# A nanobody against an archaeal PqqD family protein

A glutamate on a β-strand marks one surface of the PqqD family protein from Candidatus Bathyarchaeota archaeon. The site around it mixes charged loops with hydrophobic and basic helical residues. Here a script makes substitutions in a nanobody (VHH) against this protein, starting each step from the best design so far. All structures and binding outcomes described are computed rather than measured.

Target sequence: MSPNIFAKLFRRRRRESREAPTREDFMKLIPVRNPIVEWGEYADGGVYIVVRKGGGVKKEKRLNLDDIGSFIWLNMDGRNSVEDILSRICSKYKLAKVEAETPLLLFLRRLAERKLIAFLPREAISIGEKRRGRRSSSEG

Starting nanobody: QVQLVESGGGLVQAEGSLRLSCLVSGDISDFDYMGWYRQAPGKQREFVARIWSDGVTNYADSVRGRFTISKDNSKKTLYLQMGSLQPEDTAVYYCRLRASGSYWGQGTQVTVSS

Computed backbone of the complex, before any changes:
């Protein structure tokens, strides 16, 4: 369930930290896809994300991701941190960490600026799951 | 030339279980991932589960915790263990192998009755 949790996380957060996290702290965050964002995978494997310009349906565009972008997006399943994704990029594409880190961070920043993803500490994800699970044993 | 053949579909009551199999024939020594997709009548094909060549898995949120994807390399078989099935899981399930291109099976019907 929890689309309301993500909707709240994607609203402007006025009481966020006044300081940006360090790069090292950021690498431990978990990127999550915005659940109200429409996206899909073409039959031949590429990922597209539906983006609206100006808020109207007729102004929808598809942001088509390349091979590496699609890999990154598909691995944003709420369990991989930024550093986990970086390690997987390096392993799959035979890249050194110094070659892949900056392009990854820029890509993630652009997605976040468009409100397509957010970054959560692992603890925040666990709290959301616990709240859902605790109610299932209810008497009514 | 790679061919994928799904099996294990059928009719099952809600809360029941099924195990789907996908037998792969041909050379699969260098693939990116294998996966399961499904298509309900009148809907677009949607992702269900994926297993990458290194063993990492991804799941659609709607099936996480209920479905388990796995593979047996010696038998060249991909599996989908489906538990706690609900009527909305009713669909044709397709096996996929992604390498330099994509290969799809012909699908197997899963019908969950209430």
């Amino acid at each position: 369930m929890s689309p309301n949790i993500f909707a709240k996380l994607f609203r402007r957060r006025r009481r966020e930290s006044r300081e940006a996290p360090t790069r090292e702290d950021f690498m431990k965050l978990i990127p999550v896809r915005n659940p109200i964002v429409e996206w899909g995978e073409y039959a031949d494997g590429g990922v597209y994300i539906v983006v609206r310009k100006g808020g109207g349906v007729k102004k929808e565009k598809r942001l088509n991701l390349d091979d590496i972008g699609s890999f990154i997006w598909l691995n944003m399943d709420g369990r991989n941190s930024v550093e986990d994704i970086l390690s997987r990029i390096c392993s799959k594409y035979k890249l050194a960490k110094v070659e892949a880190e900056t392009p990854l961070l820029l890509f993630l920043r652009r997605l976040a600026e468009r409100k397509l993803i957010a970054f959560l500490p692992r603890e925040a994800i666990s709290i959301g799951e616990k709240r859902r699970g605790r109610r299932s044993s209810s008497e009514g | 030339q790679v061919q994928l053949v799904e099996s294990g579909g059928g009719l099952v009551q809600a809360e029941g279980s099924l195990r789907l199999s996908c037998l792969v024939s041909g050379d699969i020594s260098d693939f990116d991932y294998m996966g399961w997709y499904r298509q309900a009548p009148g809907k677009q094909r949607e992702f269900v589960a994926r297993i990458w060549s290194d063993g990492v898995t991804n799941y659609a949120d709607s099936v996480r915790g209920r479905f388990t994807i796995s593979k047996d390399n010696s038998k060249k078989t991909l599996y989908l263990q489906m538990g706690s099935l609900q009527p909305e899981d009713t669909a044709v399930y397709y096996c996929r192998l992604r390498a330099s291109g994509s290969y799809w099976g012909q699908g197997t019907q899963v019908t969950v009755s209430s």

Numbering is sequential along each chain and follows no antibody scheme. Target residues are labelled as such, and all others belong to the nanobody.

## The CDR3 and CDR1 loops

The first step combines D54N in CDR2 with R96Y+S102P in CDR3, and predicted affinity decreases. The substitutions remove two charges and restrict the CDR3 backbone with a proline. Neither the starting design nor this variant can be placed reliably on the target, so contacts cannot explain the difference.

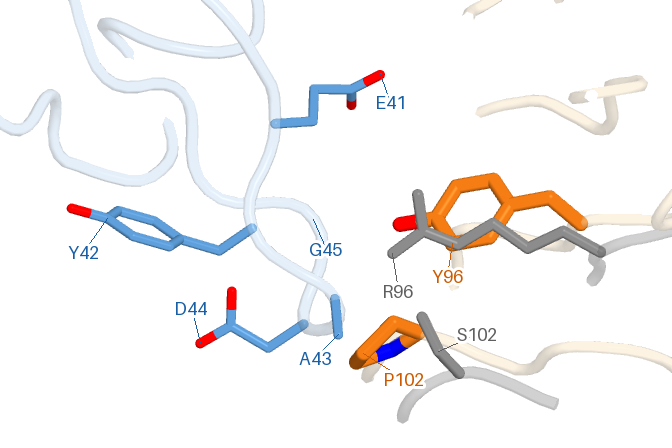
R96Y+S102P beside target E41 to G45, with old side chains in gray, new ones in orange and target residues in blue. Only one of the repeated predictions is pictured each time, with dashes for its possible hydrogen bonds; the text follows the consensus of the predictions, so the two can differ.

Y33R, in CDR1, gives a far better predicted binder and is carried forward. The nanobody now has a well-defined position, in which R33 hydrogen bonds to the backbone of target G45. Arginine carries several hydrogen-bond donors on a long, flexible arm, and its positive charge plausibly suits a segment that also holds target E41 and D44.

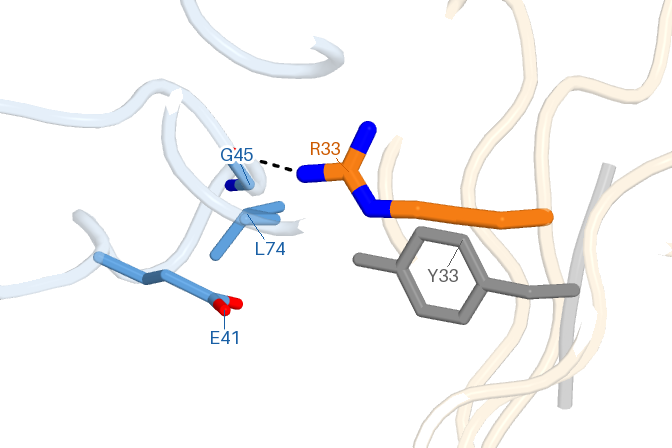
Y33R with target E41, G45 and L74.

## CDR2 and its neighbours across the strand and helices

With D32E in CDR1 and R50Y in CDR2, the modelled interaction gets much weaker. In the best design so far, D32 forms a salt bridge with target K92, while R50 pairs with target E41 and rests against target L74. The variant has no reliable placement. Glutamate preserves a charge and tyrosine removes one, which makes R50Y the likelier cause, though the two are not separated.

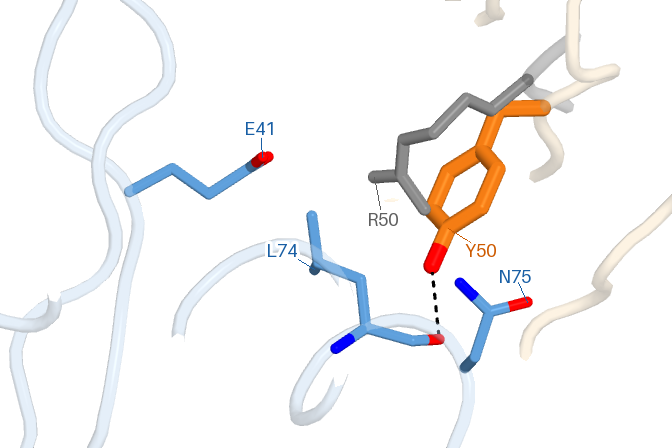
R50Y with target E41, L74 and N75.

R50N+T57Y, both in CDR2, is predicted to destabilize the complex greatly, leaving its geometry uncertain. Asparagine is neutral and short, so it cannot reproduce the salt bridge from R50 to target E41. T57 only grazes target R88, but a bulky ring there could bring problems of its own.

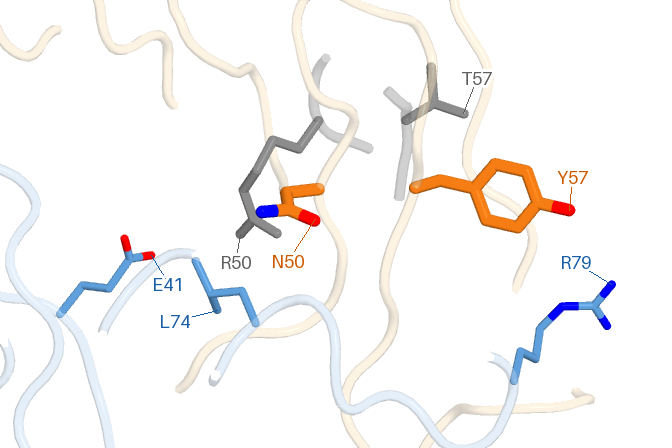
R50N+T57Y with target E41, L74 and R79.

Predicted affinity falls sharply with W52D+R98K, in CDR2 and CDR3. W52 lies against target F71, L74 and K92. R98 hydrogen bonds to the backbone of target D44, touches target G45 and pairs with target D67. No clear binding mode survives the change. Aspartate is probably a poor match for the hydrophobic surface under the indole, and lysine keeps arginine's charge but not its hydrogen-bond geometry.

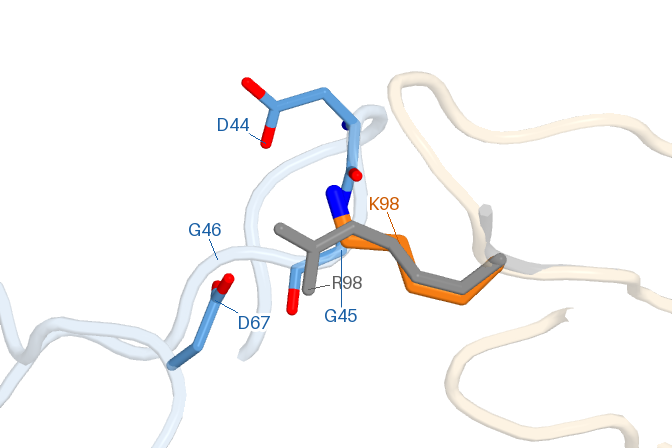
R98K, laid onto the earlier design's pose, with target D44, G45 and D67.

R33K+W52S yields a far poorer predicted binder, with no settled position on the target. Lysine may miss the bond that R33 makes to the backbone of target G45, and serine is too small to cover target F71 and L74 as tryptophan does. Either loss, or both, could be responsible.

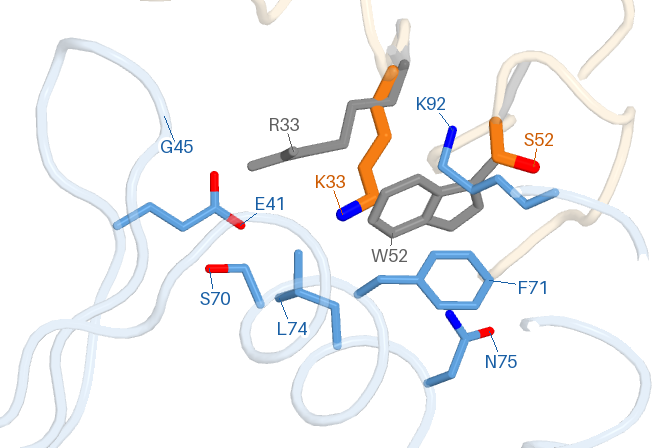
R33K+W52S, laid onto the earlier design's pose, with target G45, F71, L74 and K92.

The step D32W+R96T, in CDR1 and CDR3, is far inferior by the computed score. It removes the charges behind two salt bridges, from D32 to target K92 and from R96 to target E41. R96 also hydrogen bonds to the backbone of target Y42 and A43. The variant cannot be positioned with confidence, and the share of each substitution is unknown.

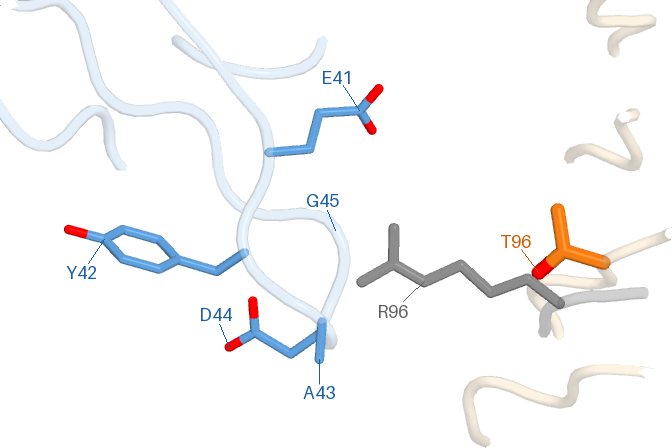
R96T with target E41, Y42 and A43.

W52M+T57Y in CDR2, together with S102H in CDR3, makes the modelled interaction much weaker. Before the change, S102 hydrogen bonds to the backbone of target A43 and sits against target D44; afterwards, no dependable complex emerges. Methionine is hydrophobic but lacks the broad face that W52 presents to target F71 and L74, and the larger residues at 57 and 102 may crowd their surroundings.

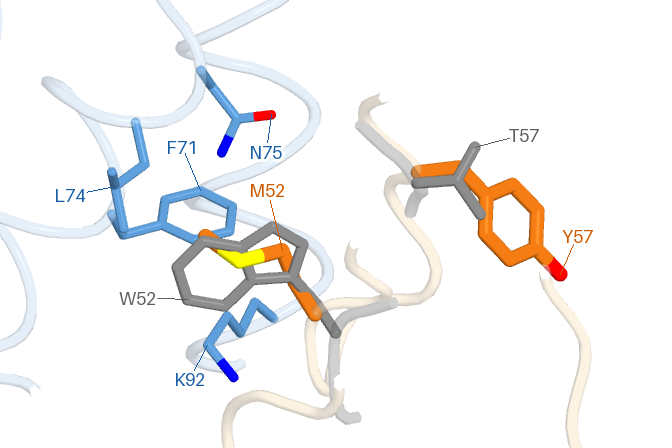
W52M+T57Y, laid onto the earlier design's pose, with target F71, L74, N75 and K92.

For the CDR2 pair R50K+N58Y, predicted affinity decreases steeply. The original residues link R50 to target E41 and N58 to target N75, whereas the variant's placement is unresolved. Keeping a positive charge at 50 is not enough in this combination. Arginine's shape may matter, or tyrosine may not fit where the small amide does.

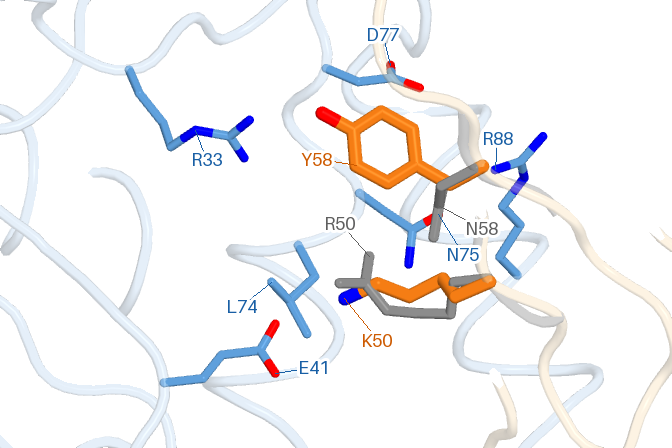
R50K+N58Y, laid onto the earlier design's pose, with target E41, L74, N75 and D77.

## The target loops on either flank

F31Y+V56Y+R98Y puts a tyrosine in each CDR and is predicted to stabilize the complex greatly, making this the best design so far. V56 lies against target R88; Y56 keeps that contact and reaches target N80 for both packing and a hydrogen bond. Y98 stays against target G45 but exchanges the arginine's links to target D44 and D67 for a hydrogen bond to target E41. Position 31 makes no lasting contact before or after.

The nanobody also shifts. D54 gains a salt bridge with target R88, and W52 packs against target N75 in place of target K92. S53 loses a hydrogen bond to target K92, and R96 loses its salt bridge with target E41. The gain cannot be assigned to any one tyrosine.

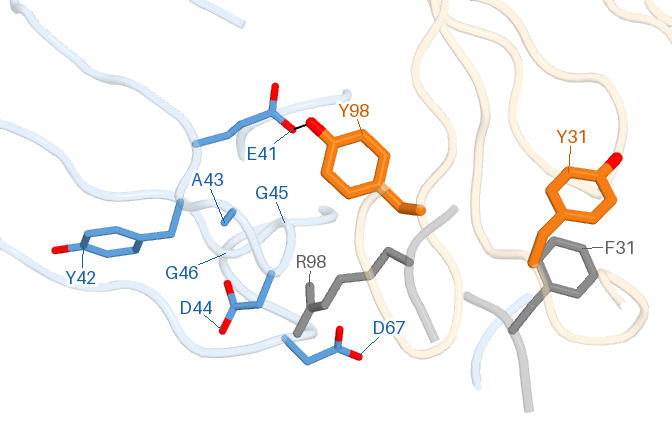
F31Y+R98Y with target E41, D44, G45 and D67.

R33N+R50V+R96W removes an arginine from each CDR, and the result is a far poorer predicted binder. In the best design so far, R33 and R50 both form salt bridges with target E41, while R33 and R96 hydrogen bond to the backbone of target G45 and Y42, respectively. The variant finds no convincing position, plausibly because so much charge complementarity disappears at once.

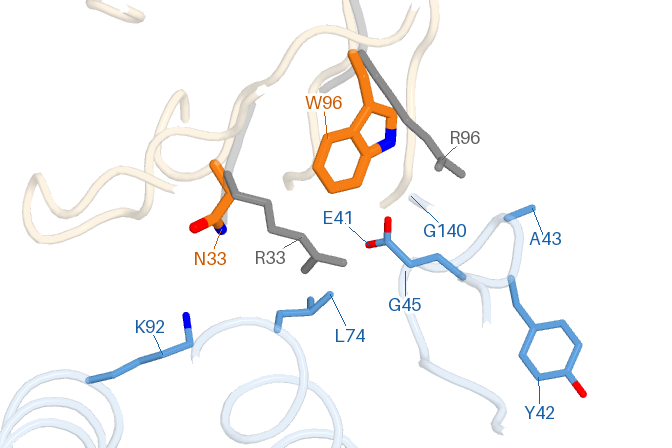
R33N+R96W, laid onto the earlier design's pose, with target E41, Y42 and G45.

Y56L, in CDR2, leaves predicted affinity about the same, and tyrosine is retained. Leucine still rests on target R88 but gives up target N80. The contacts of W52 with target N75 and D54 with target R88 also go. In exchange, the T57 backbone bonds to target R88, framework R64 pairs with target D77, and S102 touches target A43. The tyrosine's hydrogen bond therefore seems dispensable, or replaceable by these other contacts.

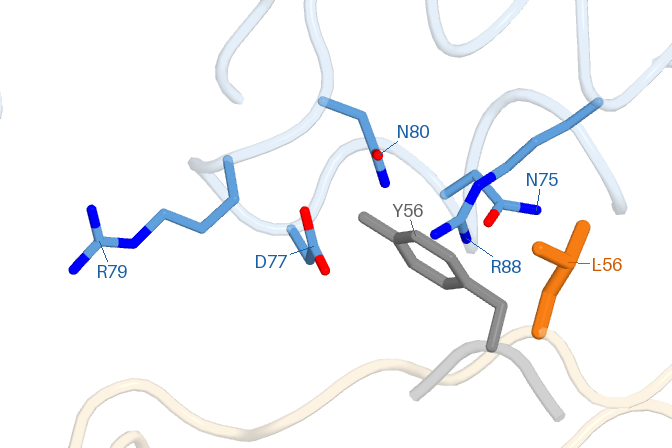
Y56L with target D77, N80 and R88.

The modelled interaction gets weaker with Y56S+N58Q in CDR2. Serine hydrogen bonds to target R88 but loses the ring's packing against target N80 and R88. N58 bonds to target N75 and D77; the longer glutamine keeps the first bond, merely lies against target D77 and adds a bond to the backbone of target L74. W52 loses its packing on target N75. The new hydrogen bonds apparently do not repay what is lost.

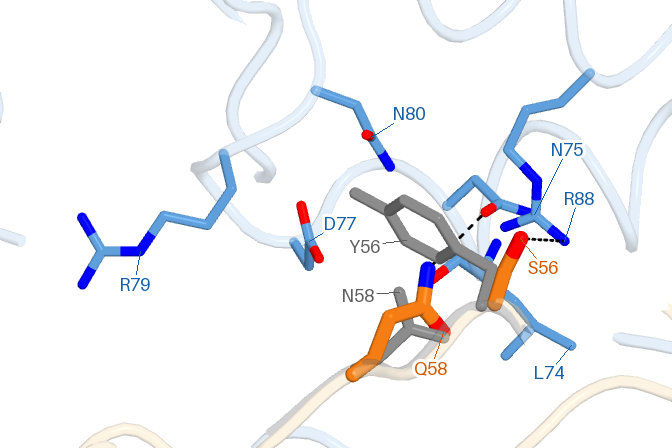
Y56S+N58Q with target L74, N75, D77, N80 and R88.

## Around the carboxylates of target E41 and D77

R33S alone, in CDR1, causes a large decrease in predicted affinity. Arginine bridges target E41 and the backbone of target G45, while serine makes no persistent contact. The nanobody moves, and Y98 switches its hydrogen bond from target E41 to the backbone of target D44. Together with Y33R, this isolates position 33 and suggests that it needs reach and positive charge, for which a hydroxyl is no substitute.

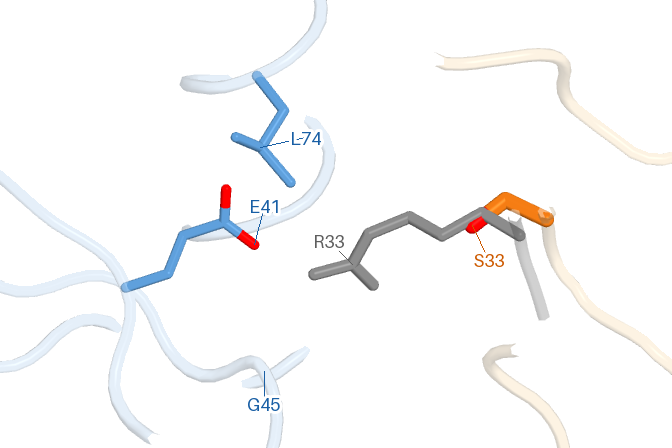
R33S with target E41, G45 and L74.

R33S+R96L is far inferior by the computed score. Besides removing the R33 side chain, it takes away the CDR3 donor to the backbone of target Y42, and the binding mode becomes undefined. Since R33S is very costly by itself, this step says little about leucine at 96.

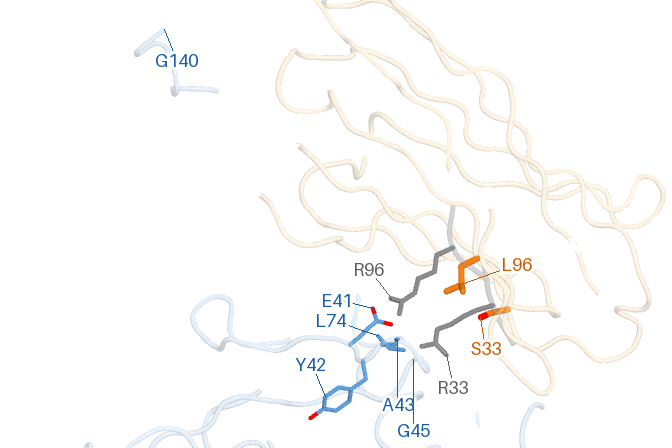
R33S+R96L with target E41, Y42 and G45.

N58D, in CDR2, is predicted to destabilize the complex. The shape hardly changes, but an amide that can donate hydrogen bonds becomes a carboxylate that cannot. The bonds to target N75 and D77 vanish, as does the packing of W52 on target N75. D58 sits against the like charge of target D77, so repulsion probably adds to the cost.

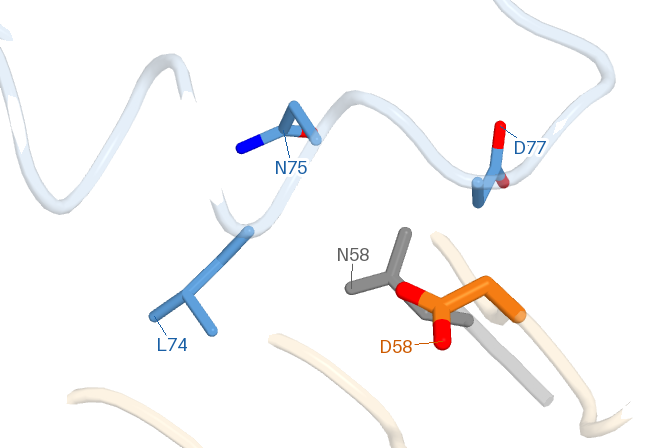
N58D with target L74, N75 and D77.

With R50E+Y98H, in CDR2 and CDR3, the modelled interaction becomes much weaker. E50 keeps neither of the arginine's contacts with target E41 and L74, and H98 only brushes target E41 and G45. As the nanobody shifts, R33 loses its bond to target G45, and W52 and N58 lose contacts with target N75. R96 regains its salt bridge with target E41, without making up the difference. Charge reversal opposite that glutamate is a likely cause, although histidine may contribute.

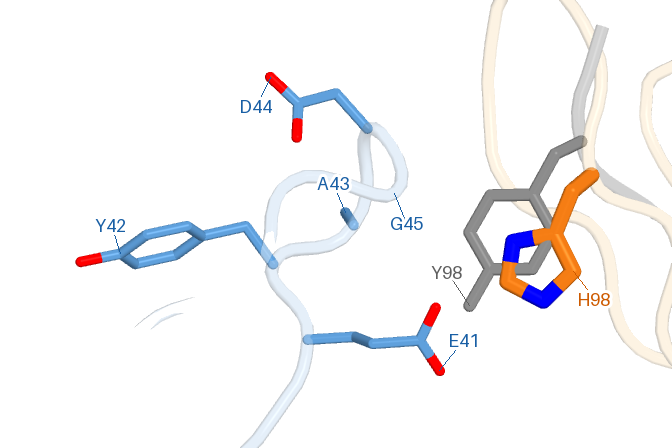
Y98H with target E41, D44 and G45.

R96A+A99G shrinks two CDR3 residues; predicted affinity increases, and both are kept. A96 gives up the arginine's bond to the backbone of target Y42, and neither new residue has a stable contact. The nanobody instead resettles, bringing framework Y37 against target E41 and S102 against target D44, while framework W104 bonds to the backbone of target A43. R33 and Y98 lose their links to target E41. Less bulk or a more flexible loop may permit this fit, but the substitutions are not tested apart.

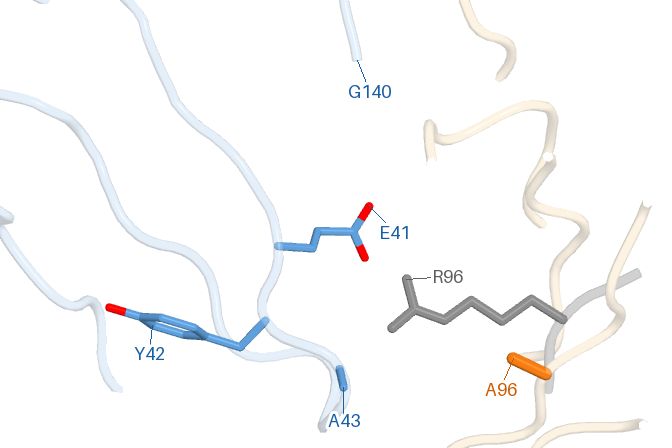
R96A with target E41, Y42 and A43.

## The assembled interface

The best design overall carries F31Y+Y33R+V56Y+R96A+R98Y+A99G. It is a far better predicted binder than the starting nanobody, and its interface is modelled with confidence.

Final nanobody: QVQLVESGGGLVQAEGSLRLSCLVSGDISDYDRMGWYRQAPGKQREFVARIWSDGYTNYADSVRGRFTISKDNSKKTLYLQMGSLQPEDTAVYYCALYGSGSYWGQGTQVTVSS

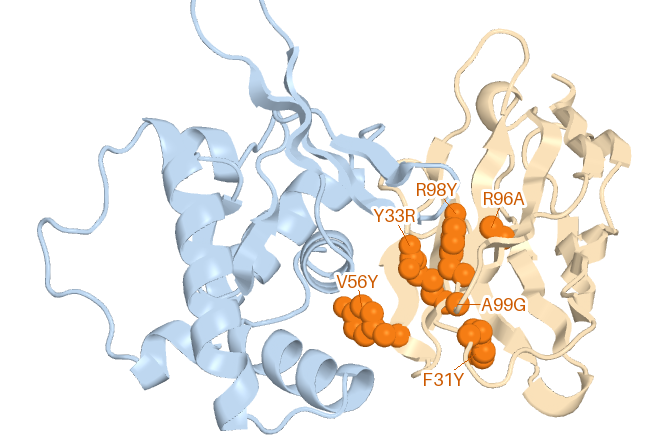
The final complex, with the target in pale blue, the nanobody in pale orange and side chains that differ from the start as orange spheres.

Along target E41 to G45, the predictions favor long hydrogen-bond donors in particular places. Arginine at 33 has the clearest support and ends up bonded to the backbone of target G45. Arginine at 50 supplies the salt bridge to target E41, which also takes a hydrogen bond from Y37. Every replacement of R50 fares badly, though always alongside other substitutions. More positive charge is not always preferred: the best CDR3 has small residues at 96 and 99 and a tyrosine at 98 lying on target D44 and G45, with S102 and W104 engaging the same loop.

On the helical side, the predictions favor a broad aromatic at 52 over target F71, L74 and N75, and acids at 32 and 54 opposite target K92 and R88, although none is tested alone. Position 58 does best with asparagine, bonded to target N75 and D77. Position 56 accepts tyrosine or leucine, both of which pack against target R88.

The predictions argue against giving up arginine at 33 or 50, shrinking the tryptophan at 52, and placing a carboxylate opposite target E41 or D77.